Interviewer: The target is a DUF3168 domain-containing protein from Alphaproteobacteria: MRHAEARAEIETRFAALWVATPVAFENVAFEPPADDSPWVRLAVVSDGAELASIGGPPRRHRCHGHVSLEISVPAGSGSRAAHDLADQALDLFAGWPVSELIFLAGAPEPARQSGQAYRVAVTVPFRHDDLR

The starting nanobody, numbered sequentially along its chain, is: EVQLQASGGGFVQPGGSLRLSCAASGSISGIFAMGWFRQAPGKEREFVSAIVVDGDDTSYYADSVKGRFTISRDNSKNTVYLQMNSLRAEDTATYYCAPKILTGNGLYKWYWGQGTQVTVSS

Designer: Every structure and outcome here is a computed prediction, with nothing measured in a lab.

Interviewer: Could Phe32Lys, in CDR1, cost the binder some of its grip on the target?

Designer: Yes, the predicted grip loosens sharply. The binder's Phe32 lies against Thr12, Ala15 and Ala16 on a target helix. Lysine keeps only Ala15, and its charged chain probably covers these small residues poorly. Elsewhere, binder Tyr60 loses target Leu17, while binder Asn105 and Leu107 pick up packing against target Glu31 and Trp39, respectively.

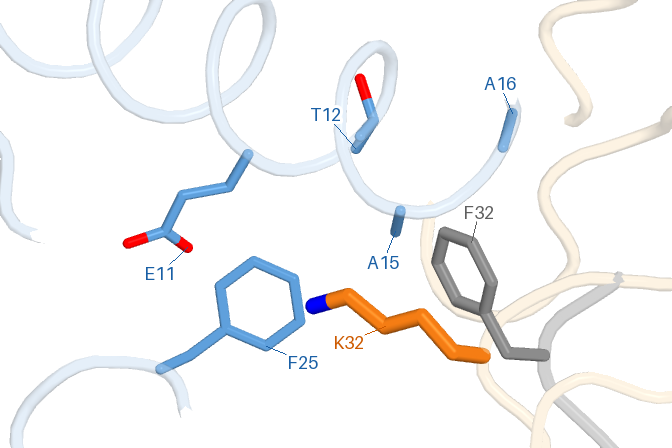
Phe32Lys, with the old side chain gray, the new one orange, and target residues including Thr12, Ala15 and Ala16 blue. Throughout, dashed lines are the polar contacts of just the one model drawn; the text counts only contacts that most of the models share.

Interviewer: Is Leu107Ile, in the binder's CDR3, an upgrade?

Designer: No, a large predicted downgrade. Leucine nestles among the target's loop residues Pro22, Ala24, Phe30 and Pro33. With isoleucine, the binder cannot be placed reliably. Both side chains are hydrophobic and equal in size, so shape seems to matter here.

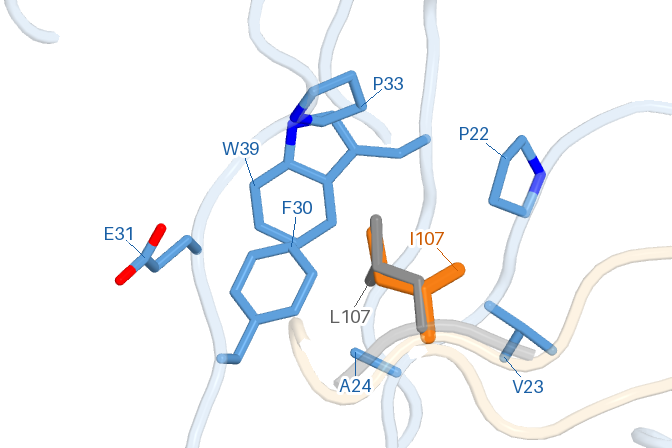
Leu107Ile beside target Pro22, Ala24, Phe30 and Pro33.

Interviewer: Would Gly106His, also in CDR3, disrupt binding to the target?

Designer: Yes, modelled binding is badly disrupted. Glycine only grazes target Val23, Ala24, Val28, Ala29 and Phe30. Histidine presses against Val28, Ala29 and Phe30 and hydrogen-bonds to the Ala29 backbone. Those added contacts don't explain the loss; perhaps a side chain here strains the binder's loop.

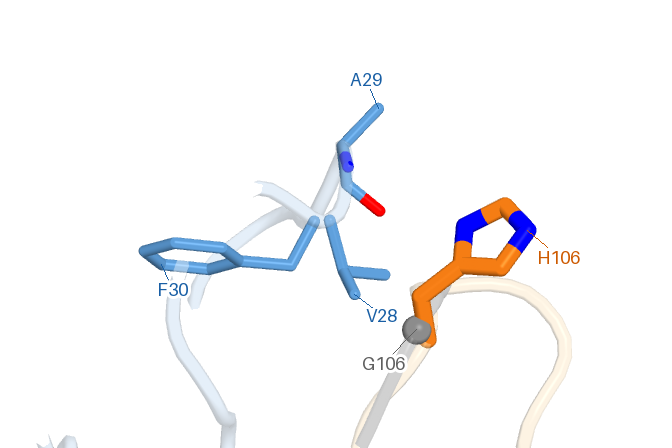
Gly106His beside target Val28, Ala29 and Phe30.

Interviewer: Is Gly106Met harmful or helpful to the complex?

Designer: Very harmful, in the prediction. Glycine's light touch on the target loop gives way to a complex with no dependable arrangement. Methionine is flexible and nonpolar, which suggests the trouble goes beyond histidine's polar ring.

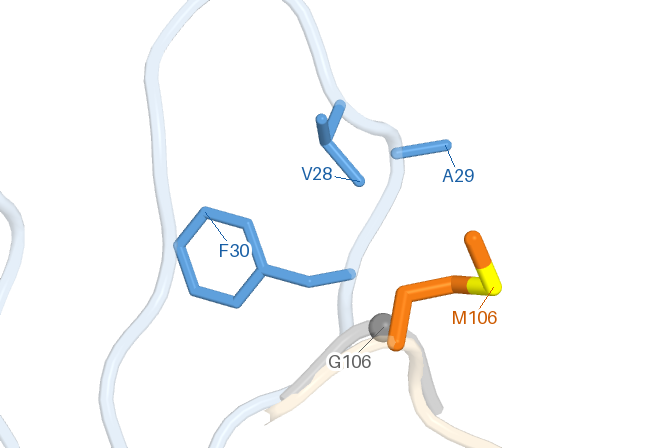
Gly106Met with target Val28, Ala29 and Phe30.

Interviewer: Does Phe32Glu strengthen the binder's hold on the target?

Designer: No, predicted binding gets much weaker, and the binder's position becomes uncertain. The swap puts a negative charge where a ring covers target Thr12, Ala15 and Ala16. None of these offers an opposite charge, so burying glutamate is probably costly.

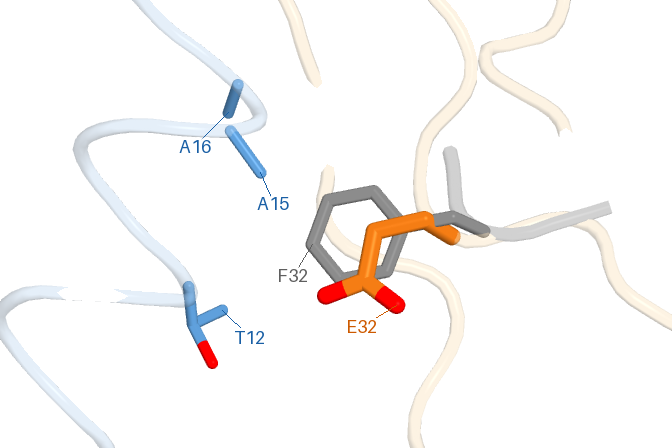
Phe32Glu with target Thr12, Ala15 and Ala16.

Interviewer: Is the Tyr108Leu variant, in CDR3, a stronger or weaker binder than the parent sequence?

Designer: Stronger, as modelled. Tyrosine rests on target Phe25 and makes a backbone-to-backbone hydrogen bond with target Val23. Leucine keeps both and also reaches target Ala15. A smaller hydrophobic side chain may sit more comfortably between helix and loop. This variant becomes the parent sequence.

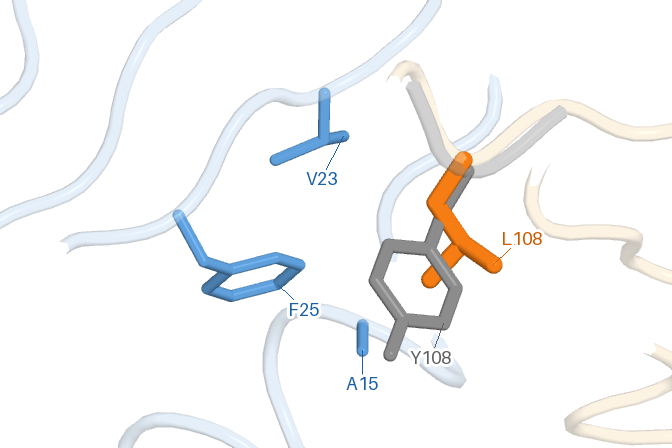
Tyr108Leu among target Ala15, Val23 and Phe25.

Interviewer: Could Leu108Gly cost the binder some of its grip?

Designer: Yes, the computed grip loosens greatly, and no trustworthy bound structure emerges. Glycine could in principle keep the backbone bond to target Val23, but it has nothing to lay against Ala15 and Phe25. It may also make CDR3 too floppy.

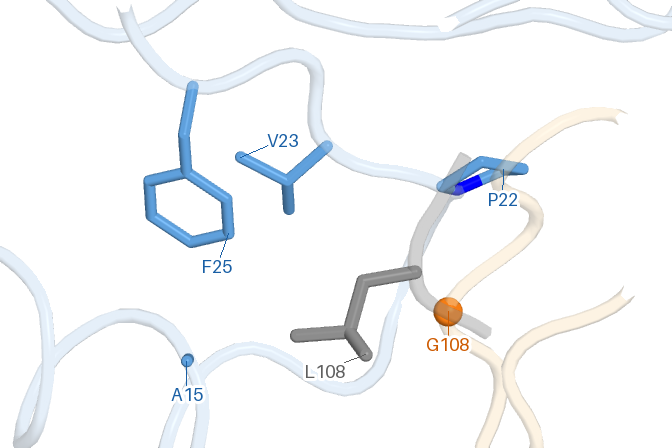
Leu108Gly with target Ala15, Pro22, Val23 and Phe25.

Interviewer: Is Phe32Asn an upgrade?

Designer: No, a steep predicted downgrade, with the new contacts unresolved. Asparagine is uncharged, but small and polar, so it probably cannot replace the ring's broad cover over target Thr12, Ala15 and Ala16.

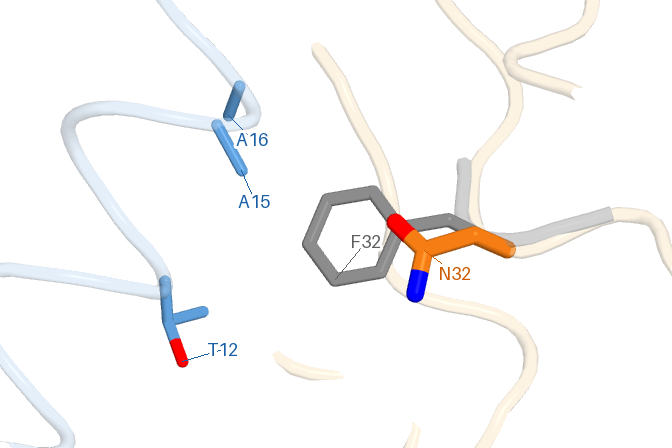
Phe32Asn beside target Thr12, Ala15 and Ala16.

Interviewer: Would Phe32Ile disrupt binding?

Designer: Yes, severe disruption is predicted, and the binder has no clear placement. Isoleucine keeps the position hydrophobic, so that alone seems insufficient. Its short, branched chain may fail to span target Thr12, Ala15 and Ala16 as phenylalanine does.

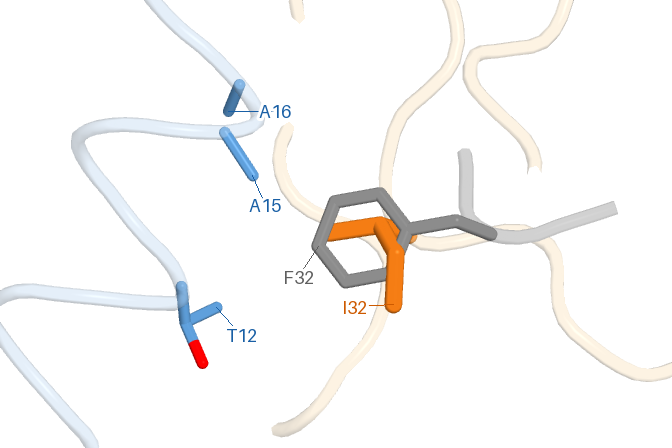
Phe32Ile near target Thr12, Ala15 and Ala16.

Interviewer: Is Gly106Asp harmful or helpful to the complex?

Designer: Markedly harmful, as computed, and the geometry is too uncertain to read. Where glycine skims target Val23, Ala24 and Val28 through Phe30, aspartate likely forces both bulk and charge against a nonpolar stretch.

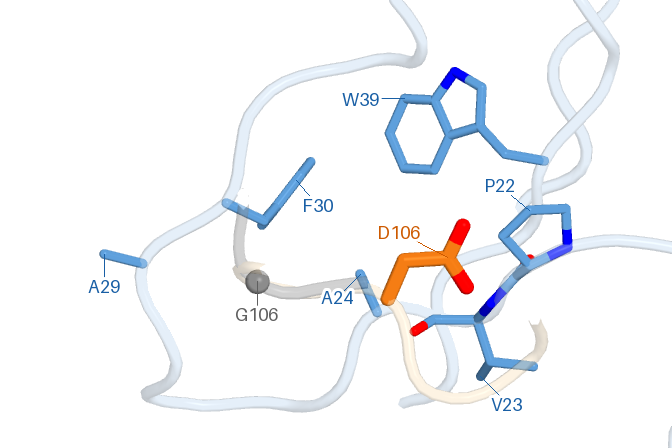
Gly106Asp laid onto the parent's pose, with target Val23, Ala24, Ala29 and Phe30.

Interviewer: Does Phe32Leu strengthen the binder's hold?

Designer: No, the expected hold is far weaker, with no reliable docking. Leucine is often a mild replacement for phenylalanine, but it lacks the flat aromatic face that seems to suit target Thr12, Ala15 and Ala16.

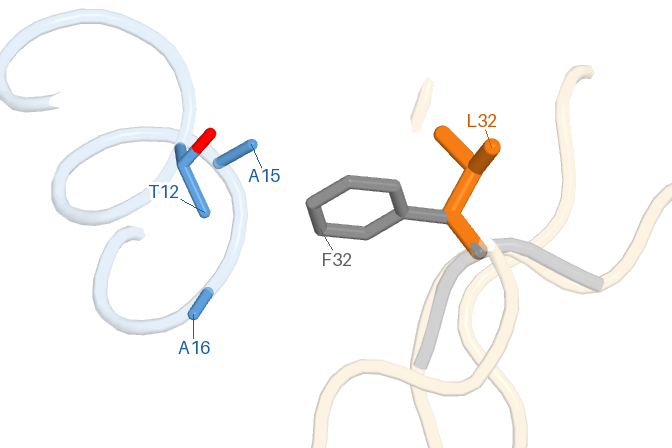
Phe32Leu laid onto the parent's pose, with target Thr12, Ala15 and Ala16.

Interviewer: Is the Leu108Asp variant stronger or weaker than the parent sequence?

Designer: Much weaker, by prediction, and how it would sit is unclear. Leucine contacts target Ala15 and Phe25 beside its backbone bond to Val23. Aspartate branches similarly but is shorter and charged, probably a poor match for that oily patch.

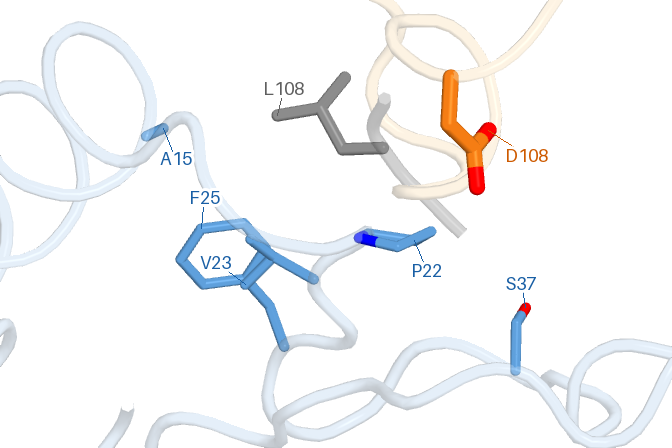
Leu108Asp laid onto the parent's pose, with target Ala15, Val23 and Phe25.

Interviewer: Could Leu107Glu cost the binder some grip?

Designer: Yes, the modelled grip slackens drastically, leaving no credible bound arrangement. Leucine's partners, target Pro22, Ala24, Phe30 and Pro33, all have nonpolar side chains. Glutamate would presumably shed its surrounding water there and get little in return.

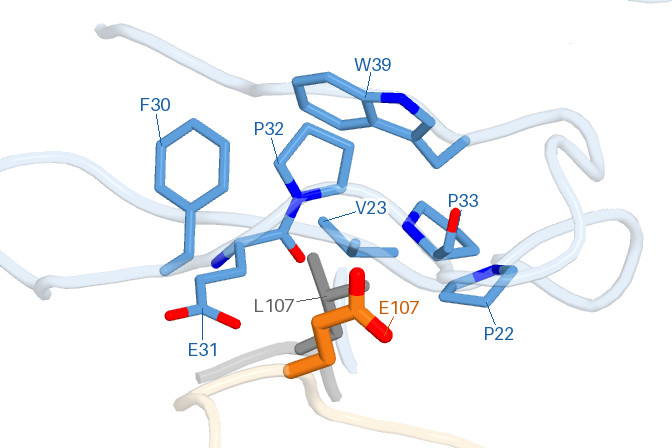
Leu107Glu laid onto the parent's pose, with target Pro22, Phe30, Pro33 and Trp39.

Interviewer: Is Leu107Ile an upgrade now that the parent sequence carries Leu108?

Designer: No, it is again a large predicted downgrade, though this time the contacts can be read. Isoleucine keeps target Pro22 and Pro33 and adds Val23, but loses Ala24 and Phe30. Binder Leu108 also leaves target Ala15, while binder Asn105 gains a hydrogen bond to the backbone of target Glu31. Branching next to its own backbone may keep isoleucine from filling the hollow.

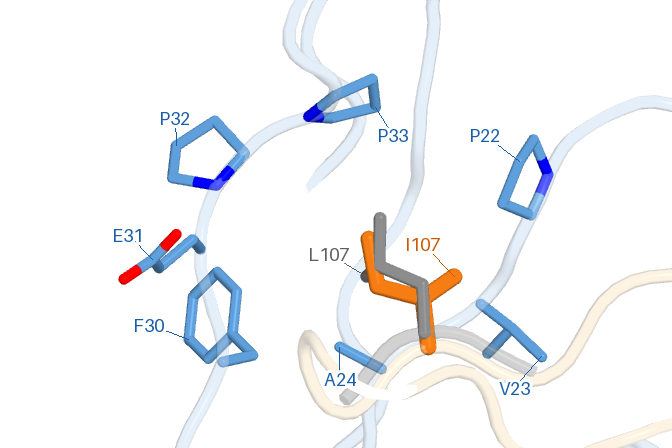
Leu107Ile among target Pro22, Val23, Ala24, Phe30 and Pro33.

Interviewer: Would Gly106Ala disrupt binding?

Designer: Yes, predicted binding suffers, though less than with the larger replacements. Alanine settles against target Phe30, which glycine only brushes, and binder Asn105 gains packing against target Glu31. However, binder Leu107 loses Phe30. Even a methyl group may get in its neighbour's way.

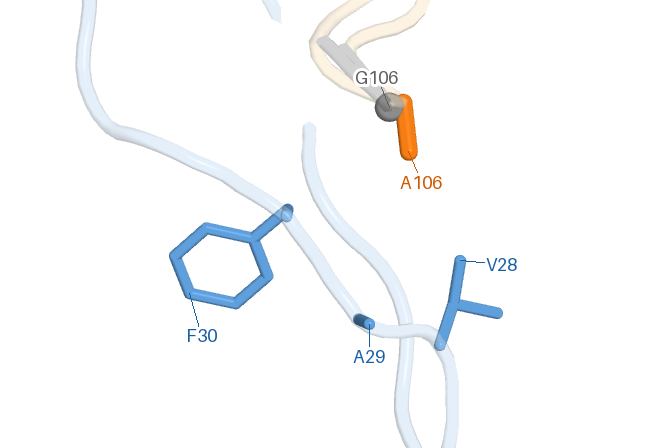
Gly106Ala near target Val28, Ala29 and Phe30.

Interviewer: Is Leu107Phe harmful or helpful to the complex?

Designer: Helpful, in the prediction. Phenylalanine retains leucine's contacts with target Pro22, Ala24, Phe30 and Pro33, and adds Val23 and Trp39. The ring probably fills this hollow of prolines and aromatics more completely. Binder Asn105 also gains a hydrogen bond to the backbone of target Glu31. The improvement comes despite binder Phe32 losing target Ala16 and binder Leu108 losing target Ala15. This swap joins Tyr108Leu in the parent sequence.

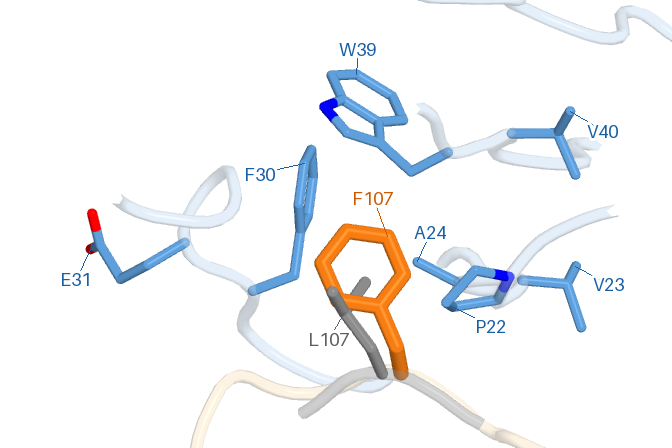
Leu107Phe among target Pro22, Val23, Ala24, Phe30 and Trp39.

Interviewer: Does Phe32Glu strengthen the hold of this parent sequence?

Designer: No, computed binding is again far weaker, and the complex is poorly defined. Although the ring now covers only target Thr12 and Ala15, the improved CDR3 apparently cannot make up for trading it for a charge.

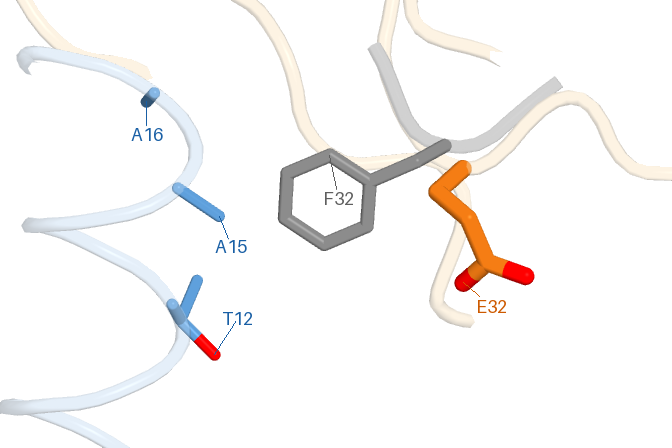
Phe32Glu beside target Thr12, Ala15 and Ala16.

Interviewer: Is the Val52Tyr variant, in CDR2, a stronger or weaker binder than the parent sequence?

Designer: Far weaker, as predicted. Valine sits against target Thr12, and the much larger tyrosine may crowd the helix. With no dependable structure for the variant, that explanation stays tentative.

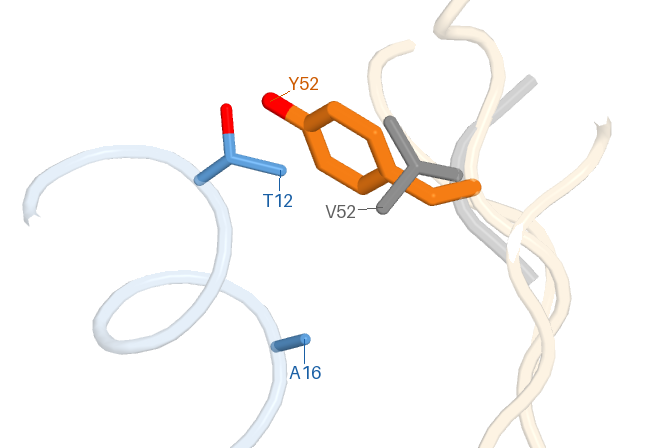
Val52Tyr with target Thr12 and Ala16.

Interviewer: Which design comes out best overall?

Designer: The one carrying Tyr108Leu and Leu107Phe. It has a confidently modelled interface and is predicted to bind far better than the start: EVQLQASGGGFVQPGGSLRLSCAASGSISGIFAMGWFRQAPGKEREFVSAIVVDGDDTSYYADSVKGRFTISRDNSKNTVYLQMNSLRAEDTATYYCAPKILTGNGFLKWYWGQGTQVTVSS

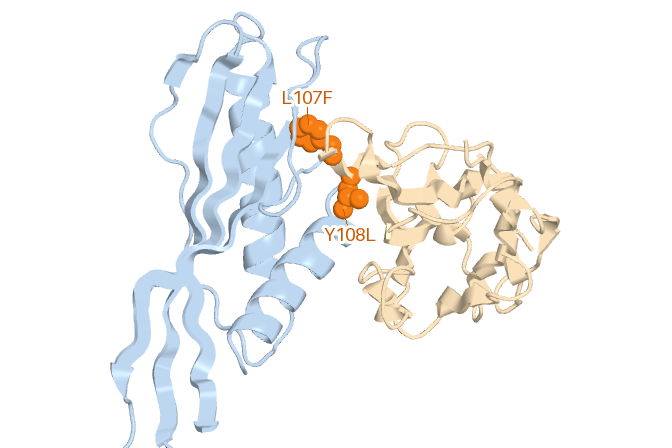
The whole final complex, target pale blue and binder pale orange, with binder Phe107 and Leu108 as orange spheres.

Interviewer: What does this target want from a binder?

Designer: The predictions favor well-fitted hydrophobic side chains, supported by hydrogen bonds to the target's backbone. In the binder's CDR3, that means glycine at 106, phenylalanine at 107 to reach from target Pro22 to Trp39, and leucine at 108 against target Phe25. On the helix, they favor phenylalanine at binder position 32 and compact valine over tyrosine at 52.

Other modelled contacts are not probed by any swap. Binder Phe37 and Trp112 meet target Val19, binder Phe47 and Tyr60 lean on the helix, and binder Lys109 rests on target Pro22. Binder Lys100, Asn105 and Trp110 hydrogen-bond to the target's backbone.

The predictions argue against charge at binder position 32, acidic residues at 107 or 108, adding a side chain at 106, and removing the one at 108. They also distinguish between hydrophobic shapes: isoleucine fares poorly at 107, as do isoleucine and leucine at 32, and both positions favor phenylalanine's flat ring.